# Mutating a helical minibinder against a DUF4296 protein

A glutamate stood in the middle of the binding site, its negative charge flanked by methionine, alanine, valine and leucine side chains. This largely helical surface belonged to a DUF4296 domain-containing protein from Lewinellaceae, and an 80-residue minibinder lay against it. Nothing was measured at the bench: every structure and outcome described here was computed.

Target sequence: MHPKIFILILFGAVLTAGCGEKQEKLLIDEDKLVNILAEVHMAEGEMETVNMSDRDTLGKSLYQLIMTHYGVRREDFDQTMIILREDPDRLERVYEKVLDKLSKIQAQYPDKN

Starting binder: MTLQELIQESREILSYIINEIPDDDVEEYEEAAEELLELLKEAAKLAEEKDDRLAQFKVVHLFDRADSYFDYYEKKIENQ

This is the structural model for those sequences.
């Protein structure tokens, strides 16, 4: 009569399936990105005031001014936009914030002097 | 001068350089170009002090227009 001595309690409940934070961290903080994108939109508005042959030069100057102001490499901005475009729901939420910011900026400029 | 006045005056001087100075009046061109660049530097400084980003973009735009015209003018008088 061997061995009734068995208490086999095996619980391998491995909770490693927690989907961690699924929101991938961007190379640029999202609040900073919203500010950058609002300024990019304003810069594109200024570029529309020139003919097509001059837009590349003005665009380079304005993008450099924006990237320098926020302390961001152009490469990191470009890569952030690639990541963001692959997440349409996040892209939409970011752009809602950008549009809200642009609306507030427009409200602070006097309509007519 | 206010920031807006500096920007507006800079636009007017650039327009004068482009549209009204005869090509052979190099002295007037150089005087106007120097005044323009001084106003733009002052506008850039004041826009930065006020943290007025849209004004900074307009000042950069005017610098780019001026640089483009100066390059065109110098090539034009070289090739006459």
């Amino acid at each position: 009569m061997h061995p009734k001595i068995f208490i086999l309690i095996l619980f391998g409940a491995v909770l490693t399936a927690g989907c961690g934070e699924k929101q991938e961290k961007l190379l640029i903080d999202e609040d900073k990105l919203v500010n950058i994108l609002a300024e990019v939109h304003m810069a594109e508005g200024e570029m529309e005031t020139v003919n097509m042959s001059d837009r590349d030069t003005l665009g380079k100057s304005l993008y450099q001014l924006i990237m320098t102001h926020y302390g961001v490499r152009r490469e990191d901005f470009d890569q952030t936009m690639i990541i963001l475009r692959e997440d349409p729901d996040r892209l939409e939420r970011v752009y809602e914030k950008v549009l809200d910011k642009l609306s507030k900026i427009q409200a602070q400029y006097p309509d007519k002097n | 001068m206010t920031l807006q006045e500096l920007i507006q005056e800079s636009r007017e001087i650039l327009s004068y350089i482009i549209n009204e100075i005869p090509d052979d009046d190099v002295e007037e061109y150089e005087e106007a170009a120097e005044e323009l660049l001084e106003l733009l530097k002052e506008a850039a400084k004041l826009a930065e002090e006020k943290d007025d980003r849209l004004a900074q973009f307009k000042v950069v735009h005017l610098f780019d227009r001026a640089d483009s015209y100066f390059d065109y003018y110098e090539k034009k008088i070289e090739n006459q």

The binder met the target mainly through its third helix. Each design below was made from the best design so far and compared with it.

## Arg53→Phe

With Arg53→Phe adopted, the binder was predicted to hold the target more loosely, and the mutation was dropped. The binder's Arg53 had rested against target Glu39 and His69 and formed a salt bridge with Glu39. The variant could not be placed with confidence, but a neutral ring cannot pair with a carboxylate, which probably explained the loss.

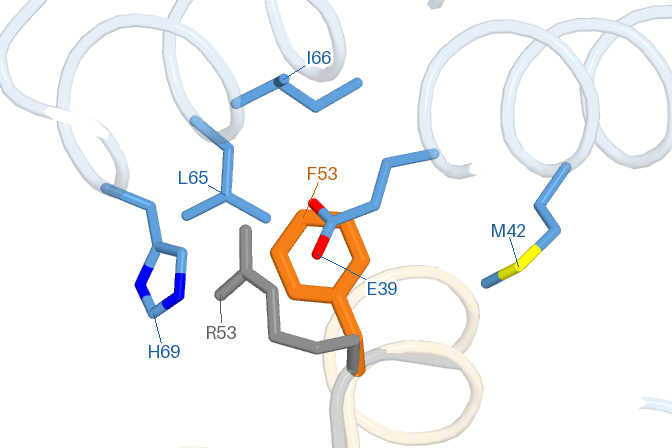
Arg53→Phe overlaid on the earlier pose near target Glu39 and His69, with the old side chain gray, the new one orange and target residues blue. Here and below, any dashes link polar atoms that lie close in one sampled model; the text follows the consensus of the predictions, so the two can differ.

## Phe57→Asn

Adding Phe57→Asn was expected to make binding much weaker, so phenylalanine stayed. Its ring had nestled among target Glu39, Met42, Ala43, Leu62, Leu65 and Ile66, a mostly hydrophobic pocket. No reliable pose emerged for asparagine, which was likely too small and polar for such surroundings.

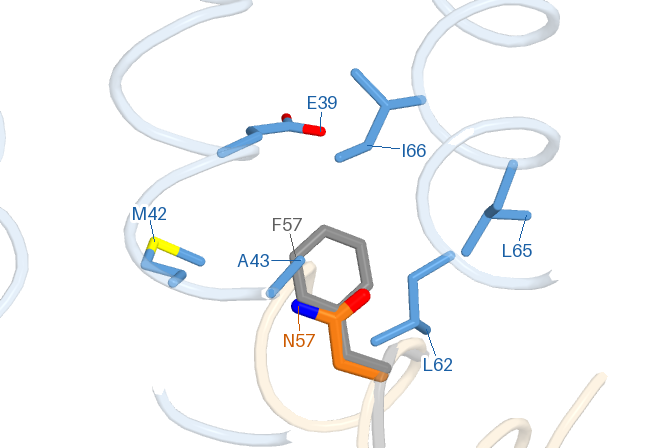
Phe57→Asn superimposed on the earlier pose, with target Met42, Ala43, Leu62, Leu65 and Ile66.

## His61→Trp

In predicted binding, the His61→Trp variant fell far short of the best design so far and was discarded. The binder's His61 had hydrogen-bonded to target Glu46, the central glutamate, while lying against it, Val50 and Leu58. Tryptophan's placement was uncertain; its rigid double ring may have been unable to fit there and still reach the carboxylate.

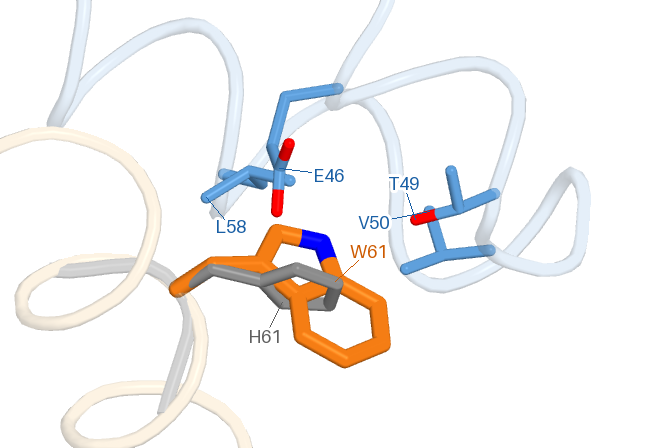
His61→Trp laid onto the earlier pose beside target Glu46, Thr49, Val50 and Leu58.

## Phe57→Leu

Once Phe57→Leu was in place, the modelled binder gripped the target far more loosely, and it was set aside. Leucine kept the position hydrophobic, yet gave no trustworthy complex. Greasiness alone was apparently insufficient: a shorter, branched side chain may not span the pocket from target Met42 to Ile66 as the ring had.

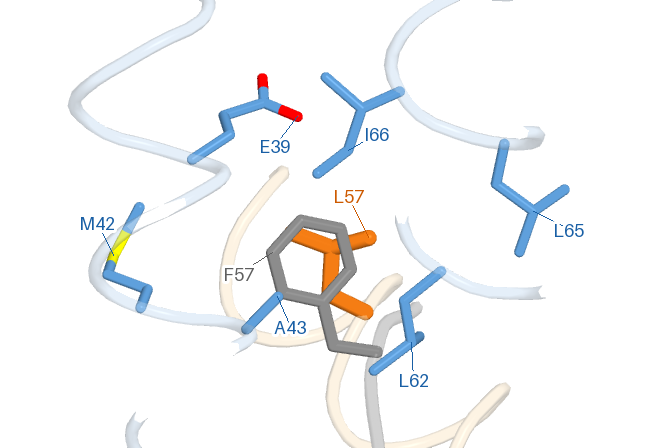
Phe57→Leu among target Glu39, Met42, Ala43, Leu62, Leu65 and Ile66.

## Gln56→Asn

Introducing Gln56→Asn was predicted to weaken binding, and glutamine was retained. The binder's Gln56 had only grazed target Leu65, so the old contacts explained little, and the new pose was doubtful. Asparagine is shorter and less comfortable in a helix, either of which might have mattered.

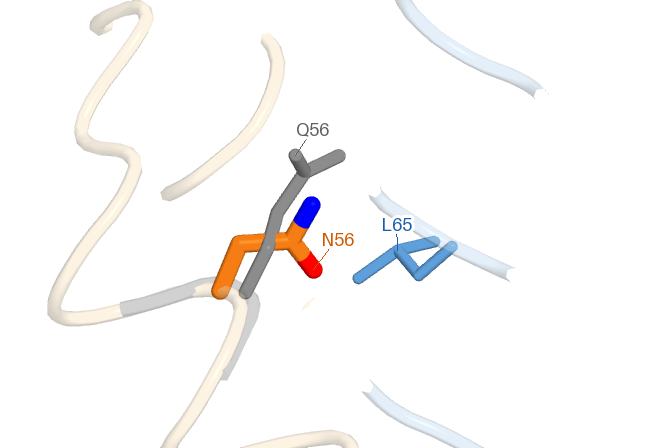
Gln56→Asn next to target Leu65.

## Phe57→Met

The Phe57→Met variant's computed binding badly underperformed the best design so far, which remained unchanged. Methionine is long, hydrophobic and able to mold itself to a cavity, but it produced no dependable pose. Together with asparagine and leucine, this suggested that the target's pocket favored the broad, flat shape of an aromatic ring.

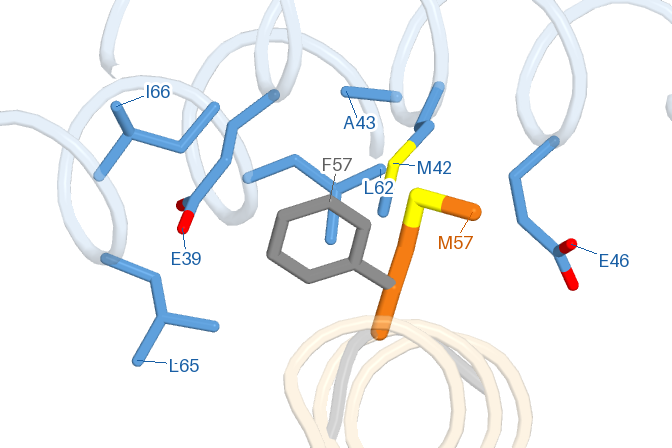
Phe57→Met overlaid on the earlier pose, with target Met42, Ala43, Leu62, Leu65 and Ile66.

## Arg53→Asn

On taking up Arg53→Asn, the binder was expected to bind much more loosely, so arginine was kept. The variant's position on the target was unresolved. Asparagine can form hydrogen bonds, but it presumably lacked both the charge to pair with target Glu39 and the length to lie along His69.

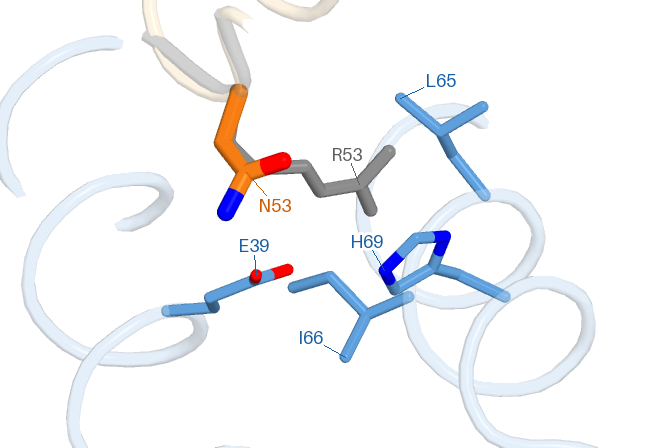
Arg53→Asn placed on the earlier pose near target Glu39, Leu65, Ile66 and His69.

## Leu54→Tyr + His61→Lys

Adding Leu54→Tyr + His61→Lys was predicted to make binding much tighter, and this became the best design so far. The binder's Leu54 had leaned on target Tyr109, whereas Tyr54 lay against Met42. Lys61 replaced histidine's hydrogen bond to target Glu46 with a salt bridge, added a hydrogen bond to Thr49, and stayed in contact with Val50 and Leu58. The binder's Arg53 also gained a hydrogen bond to target His69.

Lysine plausibly suited this spot because its hydrocarbon stem can cover nonpolar residues while its charged tip reaches a carboxylate. Aromatic rings, likewise, often pack well against methionine. Since the mutations arrived together, neither could be given the credit.

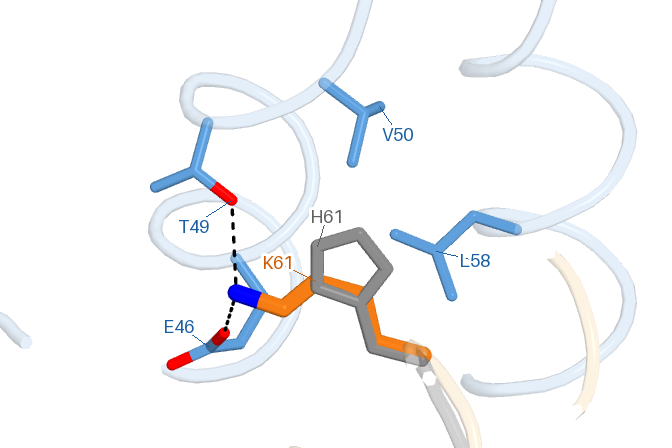
His61→Lys with target Glu46, Thr49, Val50 and Leu58.

## Arg53→Glu

Predicted binding for Arg53→Glu trailed far behind the best design so far, and the variant was rejected. Arginine had been salt-bridged to target Glu39 and hydrogen-bonded to His69. No convincing pose was found, but the reversal would have set a negative charge opposite Glu39, probably turning attraction into repulsion.

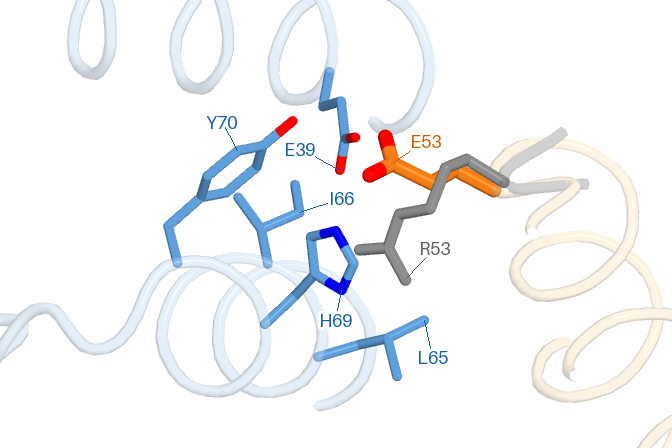
Arg53→Glu superimposed on the earlier pose near target Glu39, His69 and Tyr70.

## Gln56→Leu

With Gln56→Leu adopted, the binder was predicted to hold the target more tightly, and the mutation was carried forward. Where glutamine had merely brushed target Leu65, leucine packed against it. Leucine is similar in size to asparagine but is nonpolar and favors helices, so their opposite outcomes suggested that these properties mattered more than length.

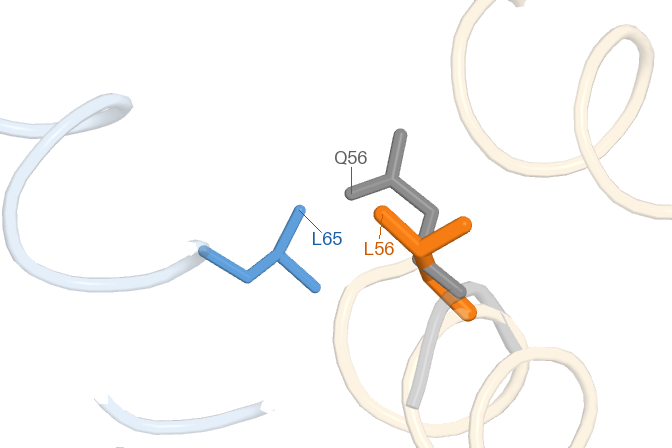
Gln56→Leu beside target Leu65.

## Arg53→Ser

Putting Arg53→Ser into the binder was expected to weaken binding sharply, and it was not kept. By now, Arg53 also donated a hydrogen bond to the backbone of target Leu65, alongside its interactions with Glu39 and His69. The serine complex was too uncertain to interpret, though one small hydroxyl could hardly have replaced that network.

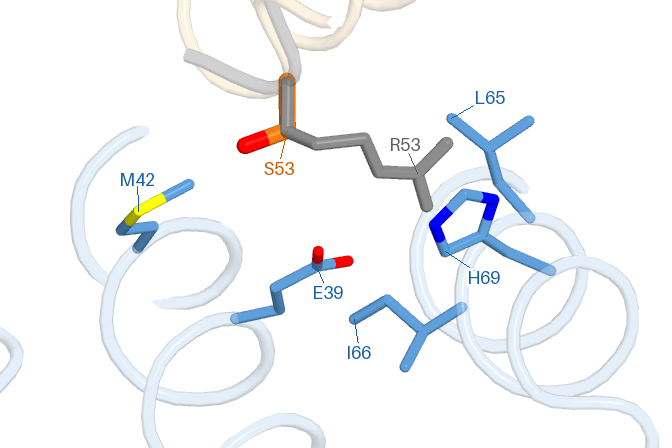
Arg53→Ser laid onto the earlier pose near target Glu39, Leu65 and His69.

## Lys58→Arg + Lys61→Glu

The Lys58→Arg + Lys61→Glu variant's modelled binding lagged far behind the best design so far, so both lysines stayed. Each had formed a salt bridge with target Glu46, and the variant had no credible pose. Arginine preserved a positive charge, whereas glutamate brought a like charge toward Glu46. That made Lys61→Glu the likelier culprit, although neither mutation was tested alone.

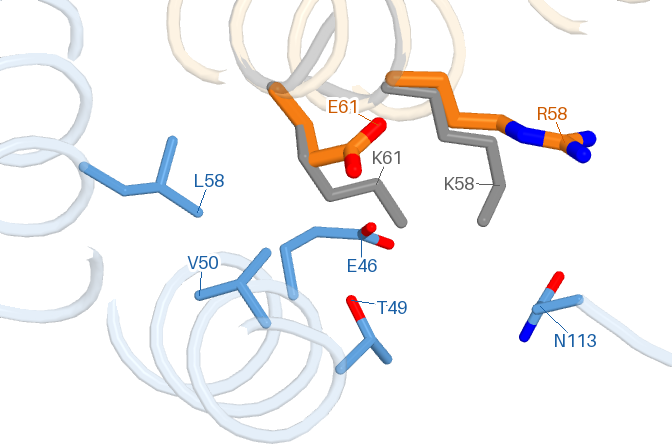
Lys58→Arg + Lys61→Glu overlaid on the earlier pose, with target Glu46, Thr49, Val50 and Leu58.

## Asp51→Pro + Tyr54→Val

Once it carried Asp51→Pro + Tyr54→Val, the binder was computed to bind far more loosely, and the pair was abandoned. The binder's Asp51, in the loop before the third helix, had scarcely reached target His69, while Tyr54 had come to touch both Met42 and Tyr109. Valine may have been too short to bridge them, and proline may have distorted the loop. With two mutations and an uncertain pose, the causes could not be separated.

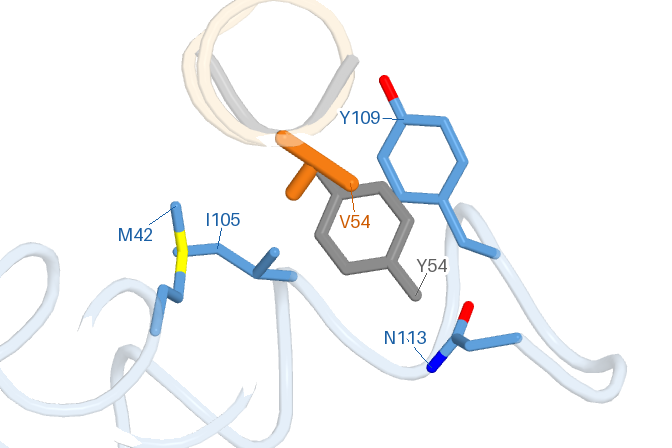
Tyr54→Val placed on the earlier pose near target Met42, Ile105 and Tyr109.

## Asp51→Leu

Adding Asp51→Leu alone was predicted to make binding much weaker, so aspartate remained. Its faint contact with target His69 did not account for this, and the variant yielded no firm pose. Aspartate often steadies turns, so it may have helped shape the binder's loop. Its loss could therefore have contributed to the previous result too.

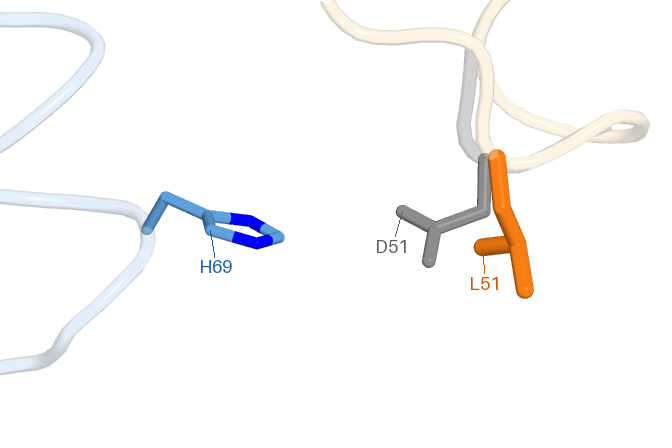
Asp51→Leu superimposed on the earlier pose beside target His69.

## Lys58→Tyr

The Lys58→Tyr variant greatly underperformed the best design so far in predicted binding and was dropped. The binder's Lys58 had supplied a salt bridge to target Glu46. Tyrosine could not be positioned reliably, but its bulky, neutral ring would have removed that pairing, suggesting that Lys61 alone did not make up for it.

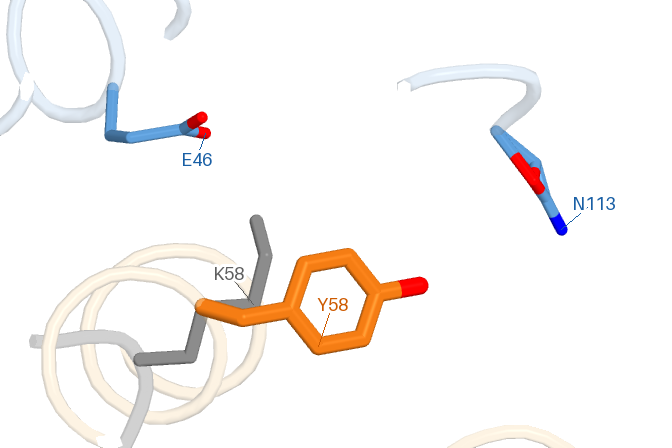
Lys58→Tyr with target Glu46 and Asn113.

## Arg53→Phe on the updated binder

When Arg53→Phe was introduced into the updated binder, it was expected to bind much more loosely, and arginine again stayed. The pose was once more unclear. Phenylalanine could supply neither the salt bridge to target Glu39 nor the newer hydrogen bonds to His69 and the Leu65 backbone, which perhaps explained the steeper drop this time.

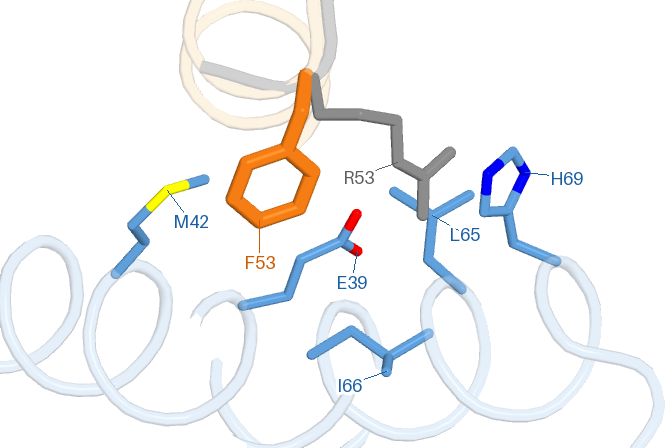
Arg53→Phe laid onto the earlier pose near target Glu39, Met42, Leu65, Ile66 and His69.

## Asp64→Thr

Adding Asp64→Thr was predicted to tighten binding, and it became the best design so far. The binder's Asp64 had touched target Leu58 and hydrogen-bonded to Ser61. Threonine gave up that bond but packed against both Thr57 and Leu58, and the binder's Lys58 now rested against target Glu46 as well as pairing with it. A neutral, methyl-bearing side chain apparently suited this partly nonpolar patch, and shedding a negative charge near target Asp54 may also have helped.

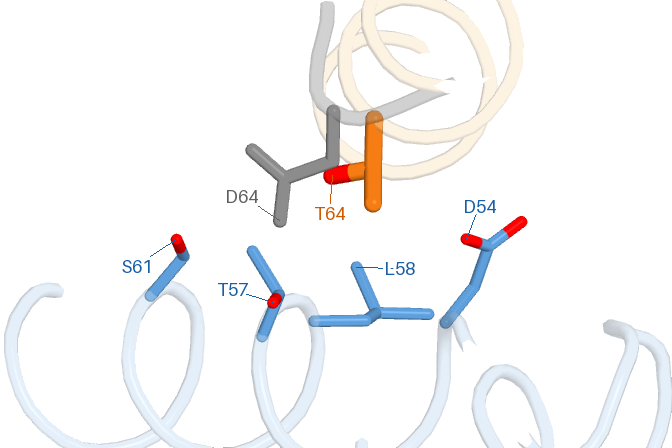
Asp64→Thr with target Asp54, Thr57, Leu58 and Ser61.

## Arg53→Glu on the updated binder

In the threonine-bearing binder, Arg53→Glu left computed binding far below the best design so far, and it was discarded. Arginine had still been paired with target Glu39 and hydrogen-bonded to the Leu65 backbone. Glutamate again gave no secure pose, so the gains elsewhere seemed unable to offset two opposing carboxylates.

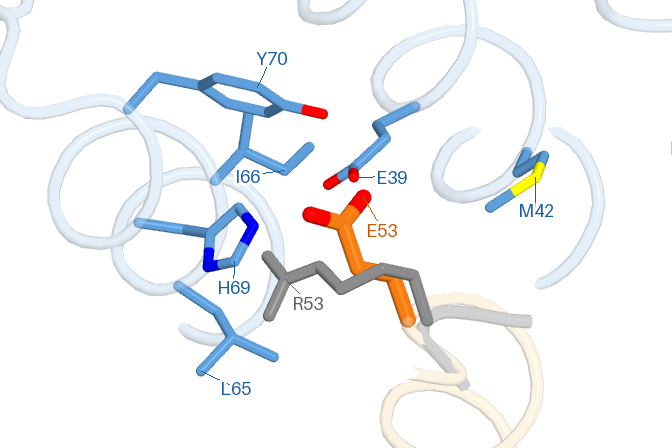
Arg53→Glu overlaid on the earlier pose near target Glu39, Leu65, His69 and Tyr70.

## What the predictions favored

The best design overall carried Leu54→Tyr + Gln56→Leu + His61→Lys + Asp64→Thr. It was predicted to bind far better than the starting binder, and its interface was modelled with confidence.

Final binder: MTLQELIQESREILSYIINEIPDDDVEEYEEAAEELLELLKEAAKLAEEKDDRYALFKVVKLFTRADSYFDYYEKKIENQ

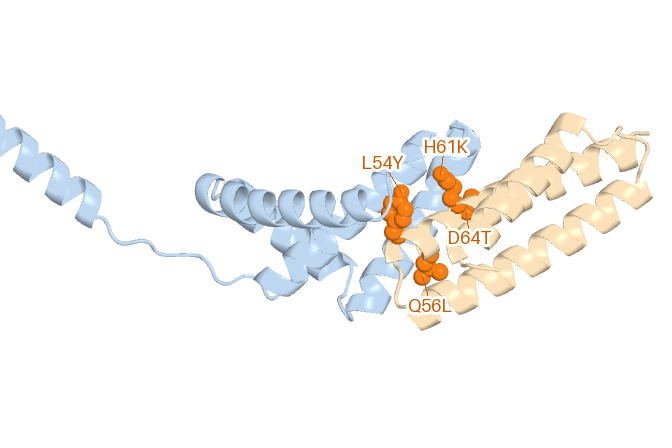
The whole final complex, with the target pale blue, the binder pale orange and the side chains that differ from the start as orange spheres.

The predictions favored a hydrophobic center bordered by positive charges. Binder position 57 called for phenylalanine, in the pocket lined by target Met42, Ala43, Leu62, Leu65 and Ile66. Around it, the binder's Leu56 covered target Leu65, Val60 met Leu62, and Thr64 lay on Thr57 and Leu58. Tyr54 spanned target Met42 and Tyr109, though its own contribution was never isolated.

The target's glutamates were best matched by long, basic side chains: arginine at binder position 53 for Glu39, and lysines at 58 and 61 for Glu46. At the edges, the binder's Asp52 and Ser68 hydrogen-bonded to target Tyr109 and Asp54 respectively, and its Arg65 rested on Val50, but none of these was varied.

The predictions argued against acidic residues facing the target's glutamates, neutral replacements for Arg53 or Lys58, tryptophan at 61, asparagine at 56 and non-aromatic side chains at 57. They also favored keeping the binder's loop residue Asp51, even though it made almost no contact with the target.